A glutamate on one of the target's helices sits at the heart of this site, within reach of both antibody chains and flanked by hydrophobic side chains. The target is a CRM domain-containing protein from Thermofilaceae, and the binder is an antibody Fv. All structures and binding changes here come from a model's assessment of each variant's interface, not from measurement.

Target sequence: MRGGSRLRKLLRLPQGFITARTTSQTMSSSVFQRKDVPVVNVGKKGLDEGVIEEINNILESRGIVKVKLLKNFRETYGLSPEEVAVIISQRLGAEILGVRGFVIAFRKRRAA

Starting design: VH: EVQLLESGGGLVQPGGSLRLSCAASGFTFSNNIVMWVRQAPGKGLEWVSGILVGVSNTVYADSVKGRFTISRDNSKNTLYLQMNSLRAEDTAVYYCAYKVIDPFDFSIKVIWGQGTMVTVSS VL: DIQMTQSPSTLSASVGDRVTITCRASQSIEAELAWYQQKPGKAPKLLIYKASSLASGVPSRFSGSGSGTEFTLTISSLQPDDFATYYCQQDYSKPTFGQGTKVEIK

The two are predicted to dock like this:
Amino acid sequence: MRGGSRLRKLLRLPQGFITARTTSQTMSSSVFQRKDVPVVNVGKKGLDEGVIEEINNILESRGIVKVKLLKNFRETYGLSPEEVAVIISQRLGAEILGVRGFVIAFRKRRAA
Amino acid sequence: EVQLLESGGGLVQPGGSLRLSCAASGFTFSNNIVMWVRQAPGKGLEWVSGILVGVSNTVYADSVKGRFTISRDNSKNTLYLQMNSLRAEDTAVYYCAYKVIDPFDFSIKVIWGQGTMVTVSS
Amino acid sequence: DIQMTQSPSTLSASVGDRVTITCRASQSIEAELAWYQQKPGKAPKLLIYKASSLASGVPSRFSGSGSGTEFTLTISSLQPDDFATYYCQQDYSKPTFGQGTKVEIK
Repeated sequence: MRGGSRLRKLLRLPQGFITARTTSQTMSSSVFQRKDVPVVNVGKKGLDEGVIEEINNILESRGIVKVKLLKNFRETYGLSPEEVAVIISQRLGAEILGVRGFVIAFRKRRAA
Repeated sequence: EVQLLESGGGLVQPGGSLRLSCAASGFTFSNNIVMWVRQAPGKGLEWVSGILVGVSNTVYADSVKGRFTISRDNSKNTLYLQMNSLRAEDTAVYYCAYKVIDPFDFSIKVIWGQGTMVTVSS
Repeated sequence: DIQMTQSPSTLSASVGDRVTITCRASQSIEAELAWYQQKPGKAPKLLIYKASSLASGVPSRFSGSGSGTEFTLTISSLQPDDFATYYCQQDYSKPTFGQGTKVEIK
């Protein structure tokens, strides 16, 4: 937990089986440290059409996006980060770069 | 028909190694959640390891961490469980299981293989 | 790790009975709980996910309830096909199973 969120210490949120220390690939690892990657926050509205469209627009324009699952999303929907990663990847045809805590990174899939 | 088929089980001495395979048909392992679950004879289910396929995010139960490794070969649509430094307590039927999540209604199905028996005995 | 404790370990029942199995988590897992059915020599079958959602193809006599640390699987009217072992499993964190509950014919 970063950013001095006392709320995280007071509230227990689902984390799924993939933890922040799980590192999949060198390129995947570096994306979570980059500040130039756009971030879409997912909150109480969940994965509605508007949020999916926003993620897609960023993938189309920038090729890369981070999706941050806010606590009110997880409390409302009960979806783990890896479950959300699969959902978004299937909806948009996006490549999952990795999962770290409550943040998922995606890349635009290359044309075959 | 979506199916999983495990193979690679058998008899091995303590300290030995085995590689289990989980081959998928009717779907392609990609950007999916897969796990290995084992069951010792006459005992309950134990989760062993999980992976978010596509990015190789892997997690292991403490009892196998450092000894077992998940890997994949997307060209063969197959996941592997490399088991090293095997112990008698690793004796079990090993299942692979695939979580299917509907991307619109978020309903969940879990597809299981038939299991493959691993016996660790001198 | 989060420990899951089921009760009872074994339950004897007759066809038509209402069967209740409980599962307790060592810490809150919110609603991140699944129930599985397993028959001898077969792989487990998902019955309930997210504590109370019925999996596709599962008869409506099965239901799940609970949140936090206390969870219940109920079979409203036991059928011959329901004699099996039942496991709860949390996936709030690294997955763990309960020890199982065997439902036997009385």

Binder residues carry H: for the heavy chain or L: for the light chain, numbered sequentially along each. Target residues, such as that glutamate, E83, have no prefix. Each round builds on the running best, initially the starting design.

## Round 1: H:I33→G and H:K99→V

H:I33 in CDR-H1 rests against F17, E82 and E83, while H:K99 in CDR-H3 forms a salt bridge with E83. With H:I33→G and H:K99→V present, the binder's hold is predicted to loosen sharply. The model finds no reliable placement for the variant. Lost packing and lost charge pairing are both plausible causes, and this round cannot separate them.

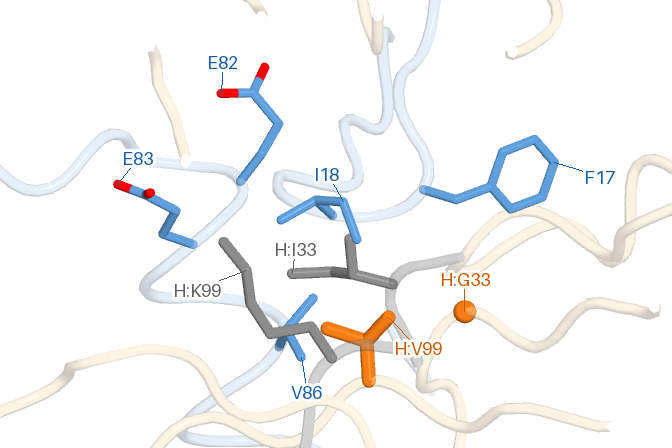
H:I33→G and H:K99→V near F17, E82 and E83, with old side chains gray, new ones orange and target residues blue. Only one of the repeated predictions is pictured each time, with dashes for its possible hydrogen bonds; some don't hold up in repeat predictions, and the text doesn't count them.

## Round 2: H:G54→L

H:G54 in CDR-H2 only grazes I96. The H:G54→L variant should bind far less tightly than the running best, according to the model. No dependable complex emerges. The loop may lack room for leucine, or may need a backbone shape that glycine adopts easily.

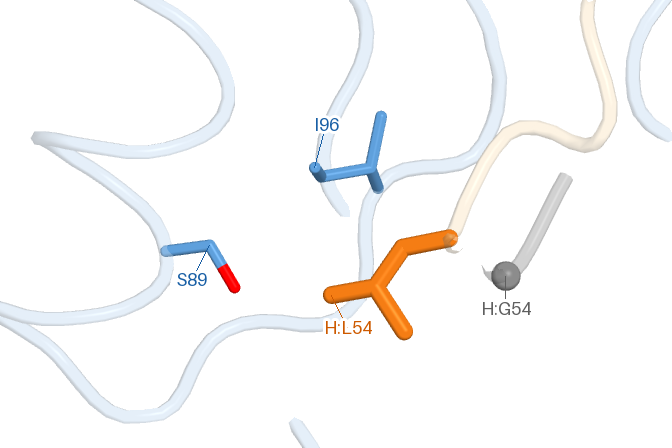
H:G54→L overlaid on the earlier pose, beside S89 and I96.

## Round 3: H:F106→G

H:F106 in CDR-H3 lies against a hydrophobic patch made of L47, L79 and I87. Predicted binding after H:F106→G is much worse than that of the running best. The binder's position becomes uncertain, probably because glycine leaves nothing to cover the patch.

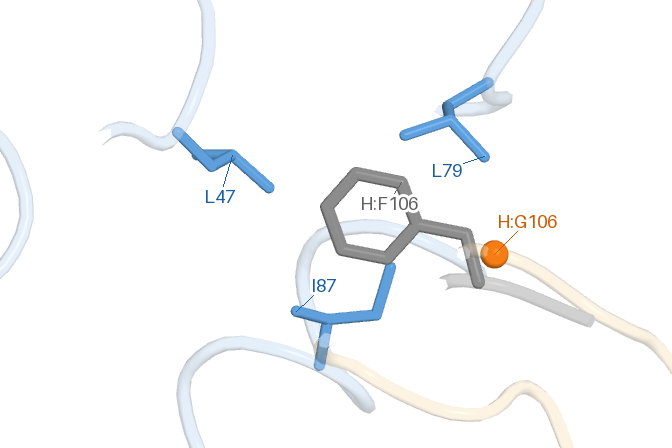
H:F106→G overlaid on the earlier pose, with L47, L79 and I87.

## Round 4: H:F106→V

The same ring on L47, L79 and I87 now gives way to a small branched side chain. Provided H:F106→V is present, the hold is expected to weaken greatly. Again the model cannot place the binder with confidence. Hydrophobic character alone seems insufficient, as valine has much less reach and surface than phenylalanine.

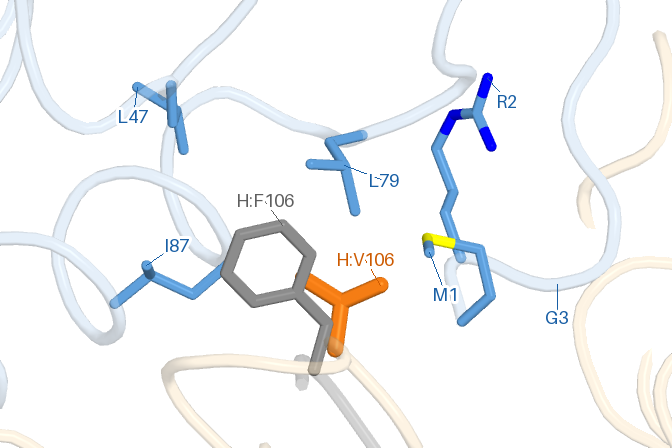
H:F106→V with L47, L79, I87 and the target's N-terminal residues.

## Round 5: H:N57→R

H:N57 in CDR-H2 contacts I18. The H:N57→R variant is predicted to bind less tightly than the running best. The arginine forms a salt bridge with E82 and the binder shifts, suggesting that the new charge pair does not repay the disturbance to the fit.

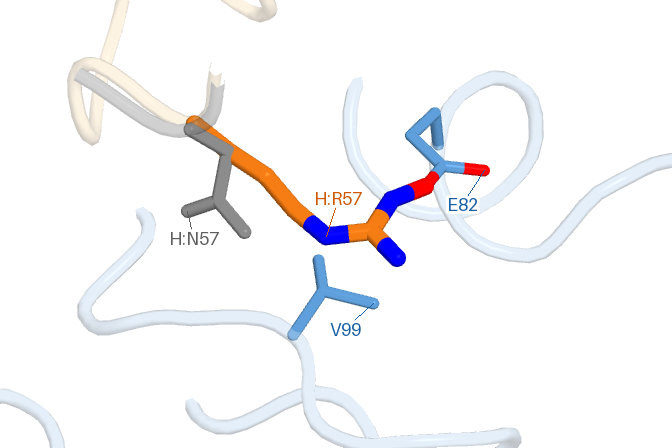
H:N57→R near E82 and V99, with the old binder overlaid on the new pose.

## Round 6: L:E32→D

L:E32 in CDR-L1 sits against G78, with its negative charge close to that of E83. Computed binding after L:E32→D is on par with that of the running best, so the change is not kept. The shorter aspartate is clear of E83 but only brushes G78. Reduced repulsion and reduced packing may cancel.

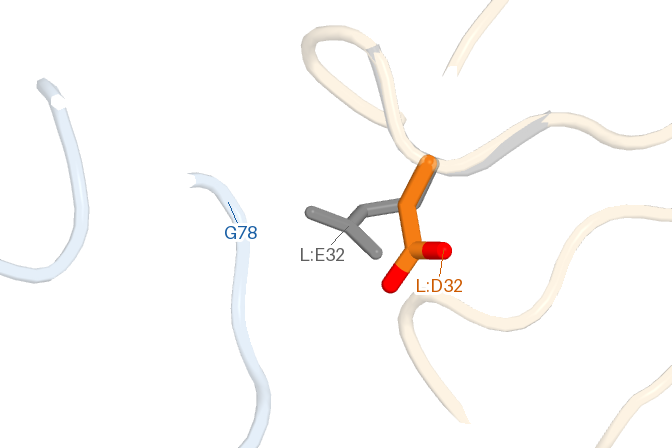
L:E32→D beside G78, with the old binder overlaid on the new pose.

## Round 7: H:I51→M

H:I51 in CDR-H2 makes marginal contact with F17. With H:I51→M in place, the predicted hold stays about the same, and isoleucine is retained. The pose moves and methionine finds no lasting contact, so this position appears to contribute little directly.

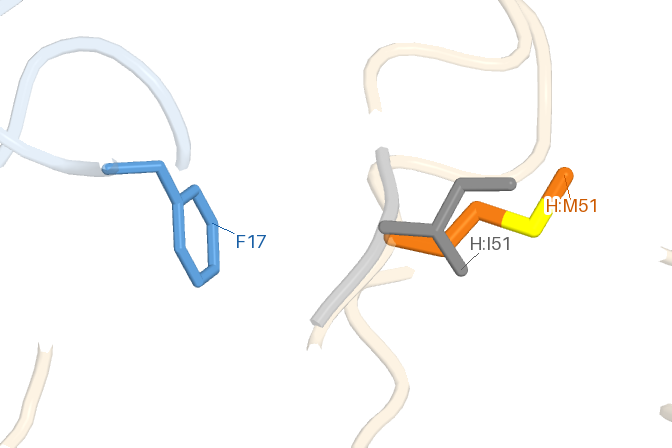
H:I51→M shown with F17.

## Round 8: H:N31→K

H:N31 in CDR-H1 hydrogen-bonds to S89 and leans on I96. The H:N31→K variant is expected to bind more weakly than the running best. Lysine merely skims Q90. As the binder shifts, H:V53 meets E82 and I96 while H:V55 leaves I96. The new packing apparently fails to replace what is lost.

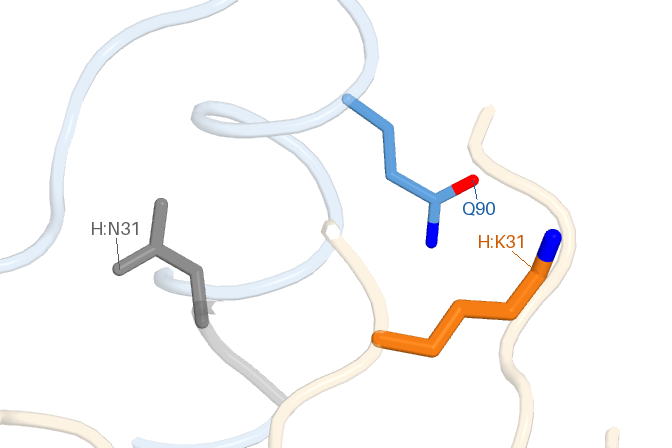
H:N31→K near Q90, with the old binder overlaid on the new pose.

## Round 9: L:D91→H

L:D91 in CDR-L3 holds a negative charge close to E83. Modelled binding after L:D91→H is better than that of the running best, and the change is carried forward. Histidine touches S80 and E83 only lightly, and the charge of L:E32 is no longer near E83. With so little new contact, relief of repulsion is the likely explanation.

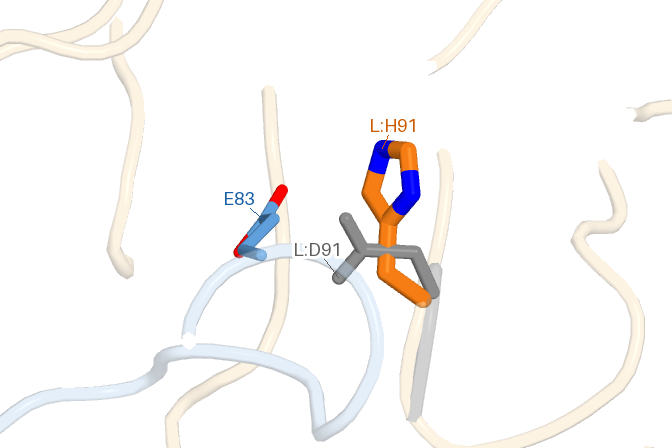
L:D91→H beside E83, with the old binder overlaid on the new pose.

## Round 10: H:Y98→N

In the running best, H:Y98 at the base of CDR-H3 rests on L11. Once H:Y98→N is present, the hold is predicted to loosen. Asparagine makes no consistent contact, the pose shifts, and H:V2 also loses L11, although H:V53 gains I96. The tyrosine ring probably helps seat the heavy chain against the target's N-terminal helix.

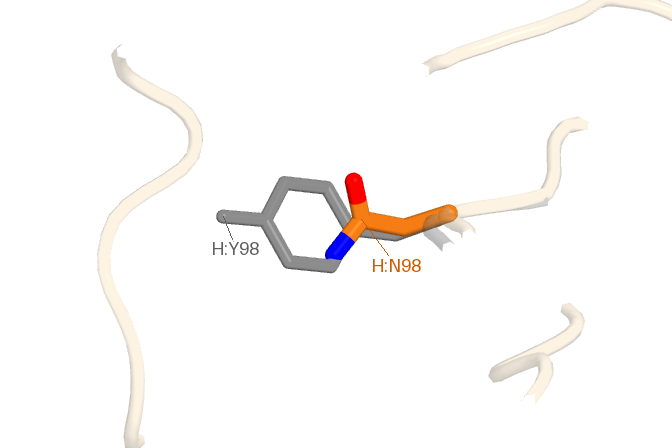
H:Y98→N with the old binder overlaid on the new pose and no target residue close enough to draw.

## Round 11: H:F104→Y and L:E30→D

H:F104 in CDR-H3 lies against R91. L:E30 in CDR-L1 contacts R74, forming a salt bridge, and the like-charged E75. The variant with H:F104→Y and L:E30→D is predicted to bind more tightly than the running best, and both changes are kept. The new residues have the same partners as the old, so the contacts do not explain the gain, and neither change can be credited alone.

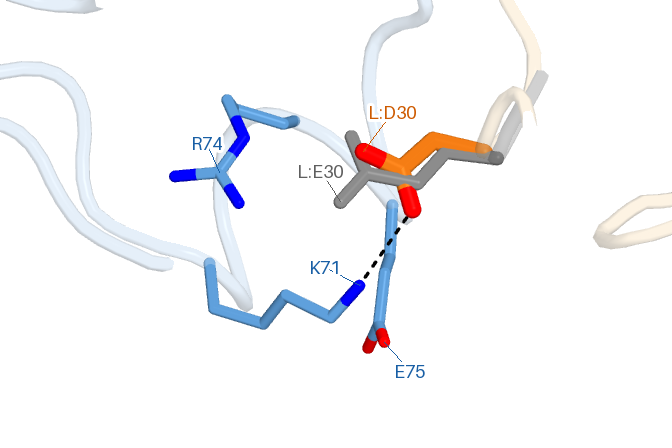
L:E30→D with K71, R74 and E75.

## Round 12: H:F27→N

H:F27 in CDR-H1 is another neighbour of L11. Expected binding after H:F27→N roughly matches that of the running best, which stays as it is. Asparagine has no stable contact with the target, and the binder moves. This ring seems more dispensable than that of H:Y98, although both touch the same leucine.

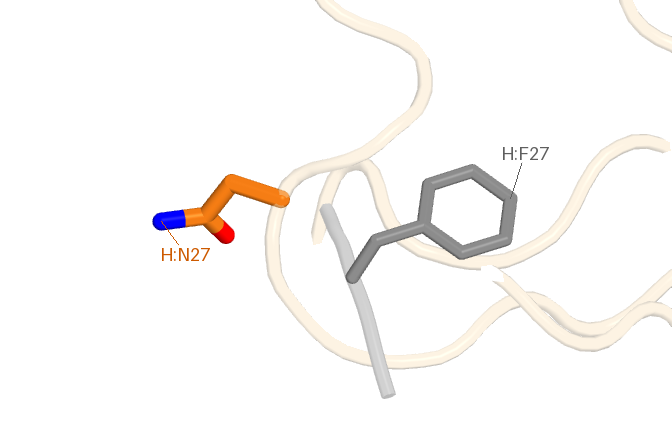
H:F27→N with the old binder overlaid on the new pose and no target residue within drawing range.

## Round 13: H:K99→H

H:K99 lies along E83 and pairs with its charge. Provided H:K99→H is present, the modelled hold loosens drastically. Histidine loses steady contact with the target. The shifted binder gains packing elsewhere: H:V59 on I18, L:H91 on F17 and L:Y92 on P14. Being shorter and mostly neutral, histidine presumably cannot replace the salt bridge, a reading that also fits the valine in round 1.

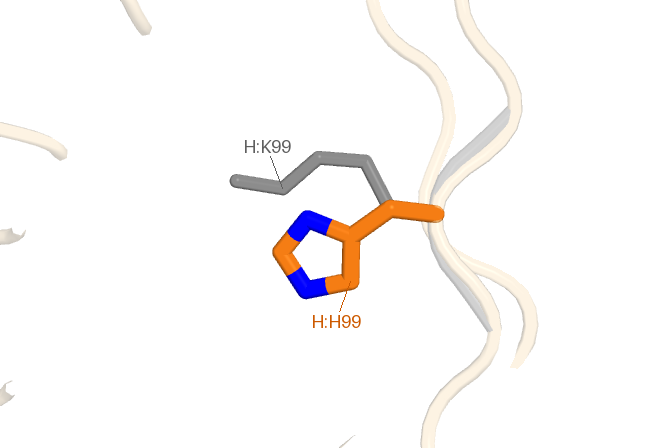
H:K99→H with the old binder overlaid on the new pose and no target residue near enough to show.

## Round 14: H:F106→I

H:F106 still covers L47, L79 and I87. The H:F106→I variant should, by prediction, bind less tightly than the running best. Isoleucine keeps L79 and I87 but misses L47, and the pose shifts. Together with glycine and valine, this suggests that the patch needs a side chain large enough to span it.

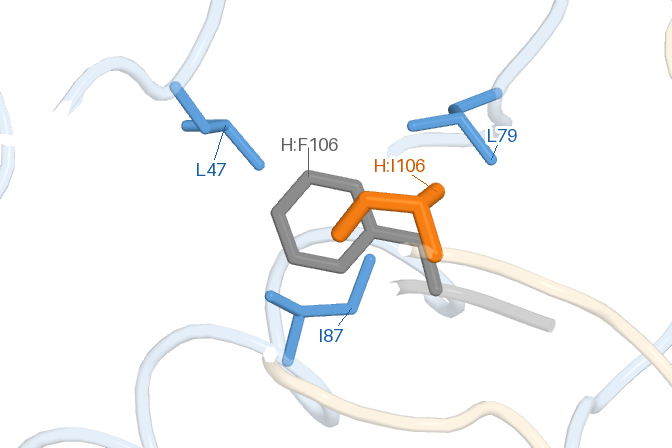
H:F106→I with L47, L79 and I87.

## Round 15: L:E32→I

L:E32 now contacts G78 and S80. Predicted binding after L:E32→I is better than that of the running best, and the change is adopted. Isoleucine keeps those contacts and adds L79 and F102, while L:H91 gains a hydrogen bond to E83. Since aspartate here made little difference in round 6, the benefit probably comes from replacing an acid with a nonpolar group that fits these loops.

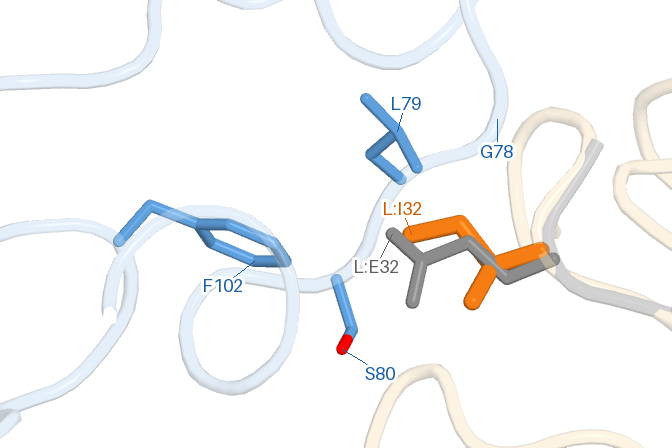
L:E32→I with G78, L79, S80 and F102.

## Round 16: H:S30→N and H:I33→L

In CDR-H1, H:S30 hydrogen-bonds to Q15, and H:I33 rests on E82 and E83. With H:S30→N and H:I33→L present, the hold is expected to stay much the same, and neither is kept. Asparagine bonds to the backbone of L10 instead, and leucine adds V86. H:N31 also gains V86 and H:V53 reaches E82 and I96, but H:I101 loses V86. The contacts seem to be redistributed without net benefit.

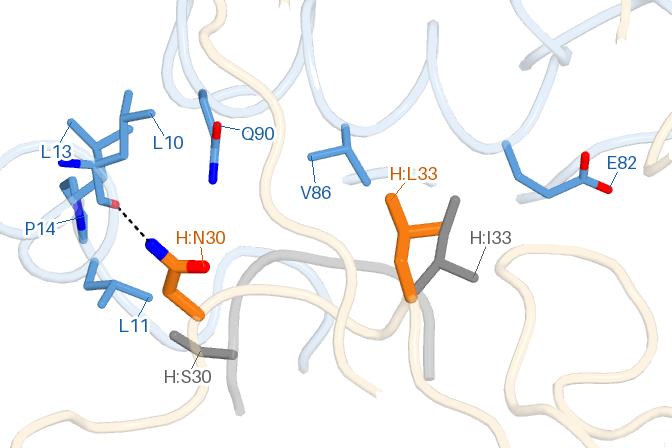
H:S30→N and H:I33→L with nearby residues including L10, E82 and V86.

## The resulting design

The overall best is the design from round 15, carrying H:F104→Y, L:E30→D, L:E32→I and L:D91→H. It is predicted to bind far better than the starting design, and its interface is modelled with confidence.

Final design: VH: EVQLLESGGGLVQPGGSLRLSCAASGFTFSNNIVMWVRQAPGKGLEWVSGILVGVSNTVYADSVKGRFTISRDNSKNTLYLQMNSLRAEDTAVYYCAYKVIDPYDFSIKVIWGQGTMVTVSS VL: DIQMTQSPSTLSASVGDRVTITCRASQSIDAILAWYQQKPGKAPKLLIYKASSLASGVPSRFSGSGSGTEFTLTISSLQPDDFATYYCQQHYSKPTFGQGTKVEIK

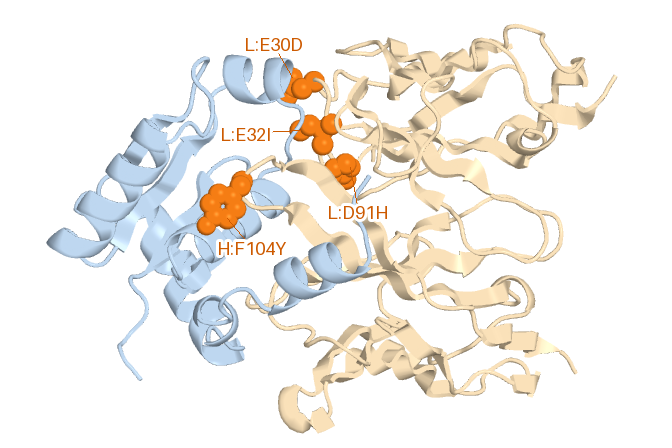
The whole final complex, with the target pale blue, the binder pale orange and side chains that differ from the start as orange spheres.

## What the target wants

The predictions favor a binder that complements E83, with lysine at H:99 for a salt bridge and histidine in place of the acid at L:91. Nearby, they favor a large aromatic ring at H:106 across L47, L79 and I87, and a hydrophobic side chain at L:32 against L79 and F102. Tyrosine at H:98 suits L11. Tyrosine at H:104, on R91, and aspartate at L:30, paired with K71 and R74, are supported only as a combination.

The predictions disfavor acids crowding E83, loss of the H:99 charge, smaller side chains at H:106, bulk in place of H:G54, and long basic residues at H:31 or H:57, even when they bring new contacts.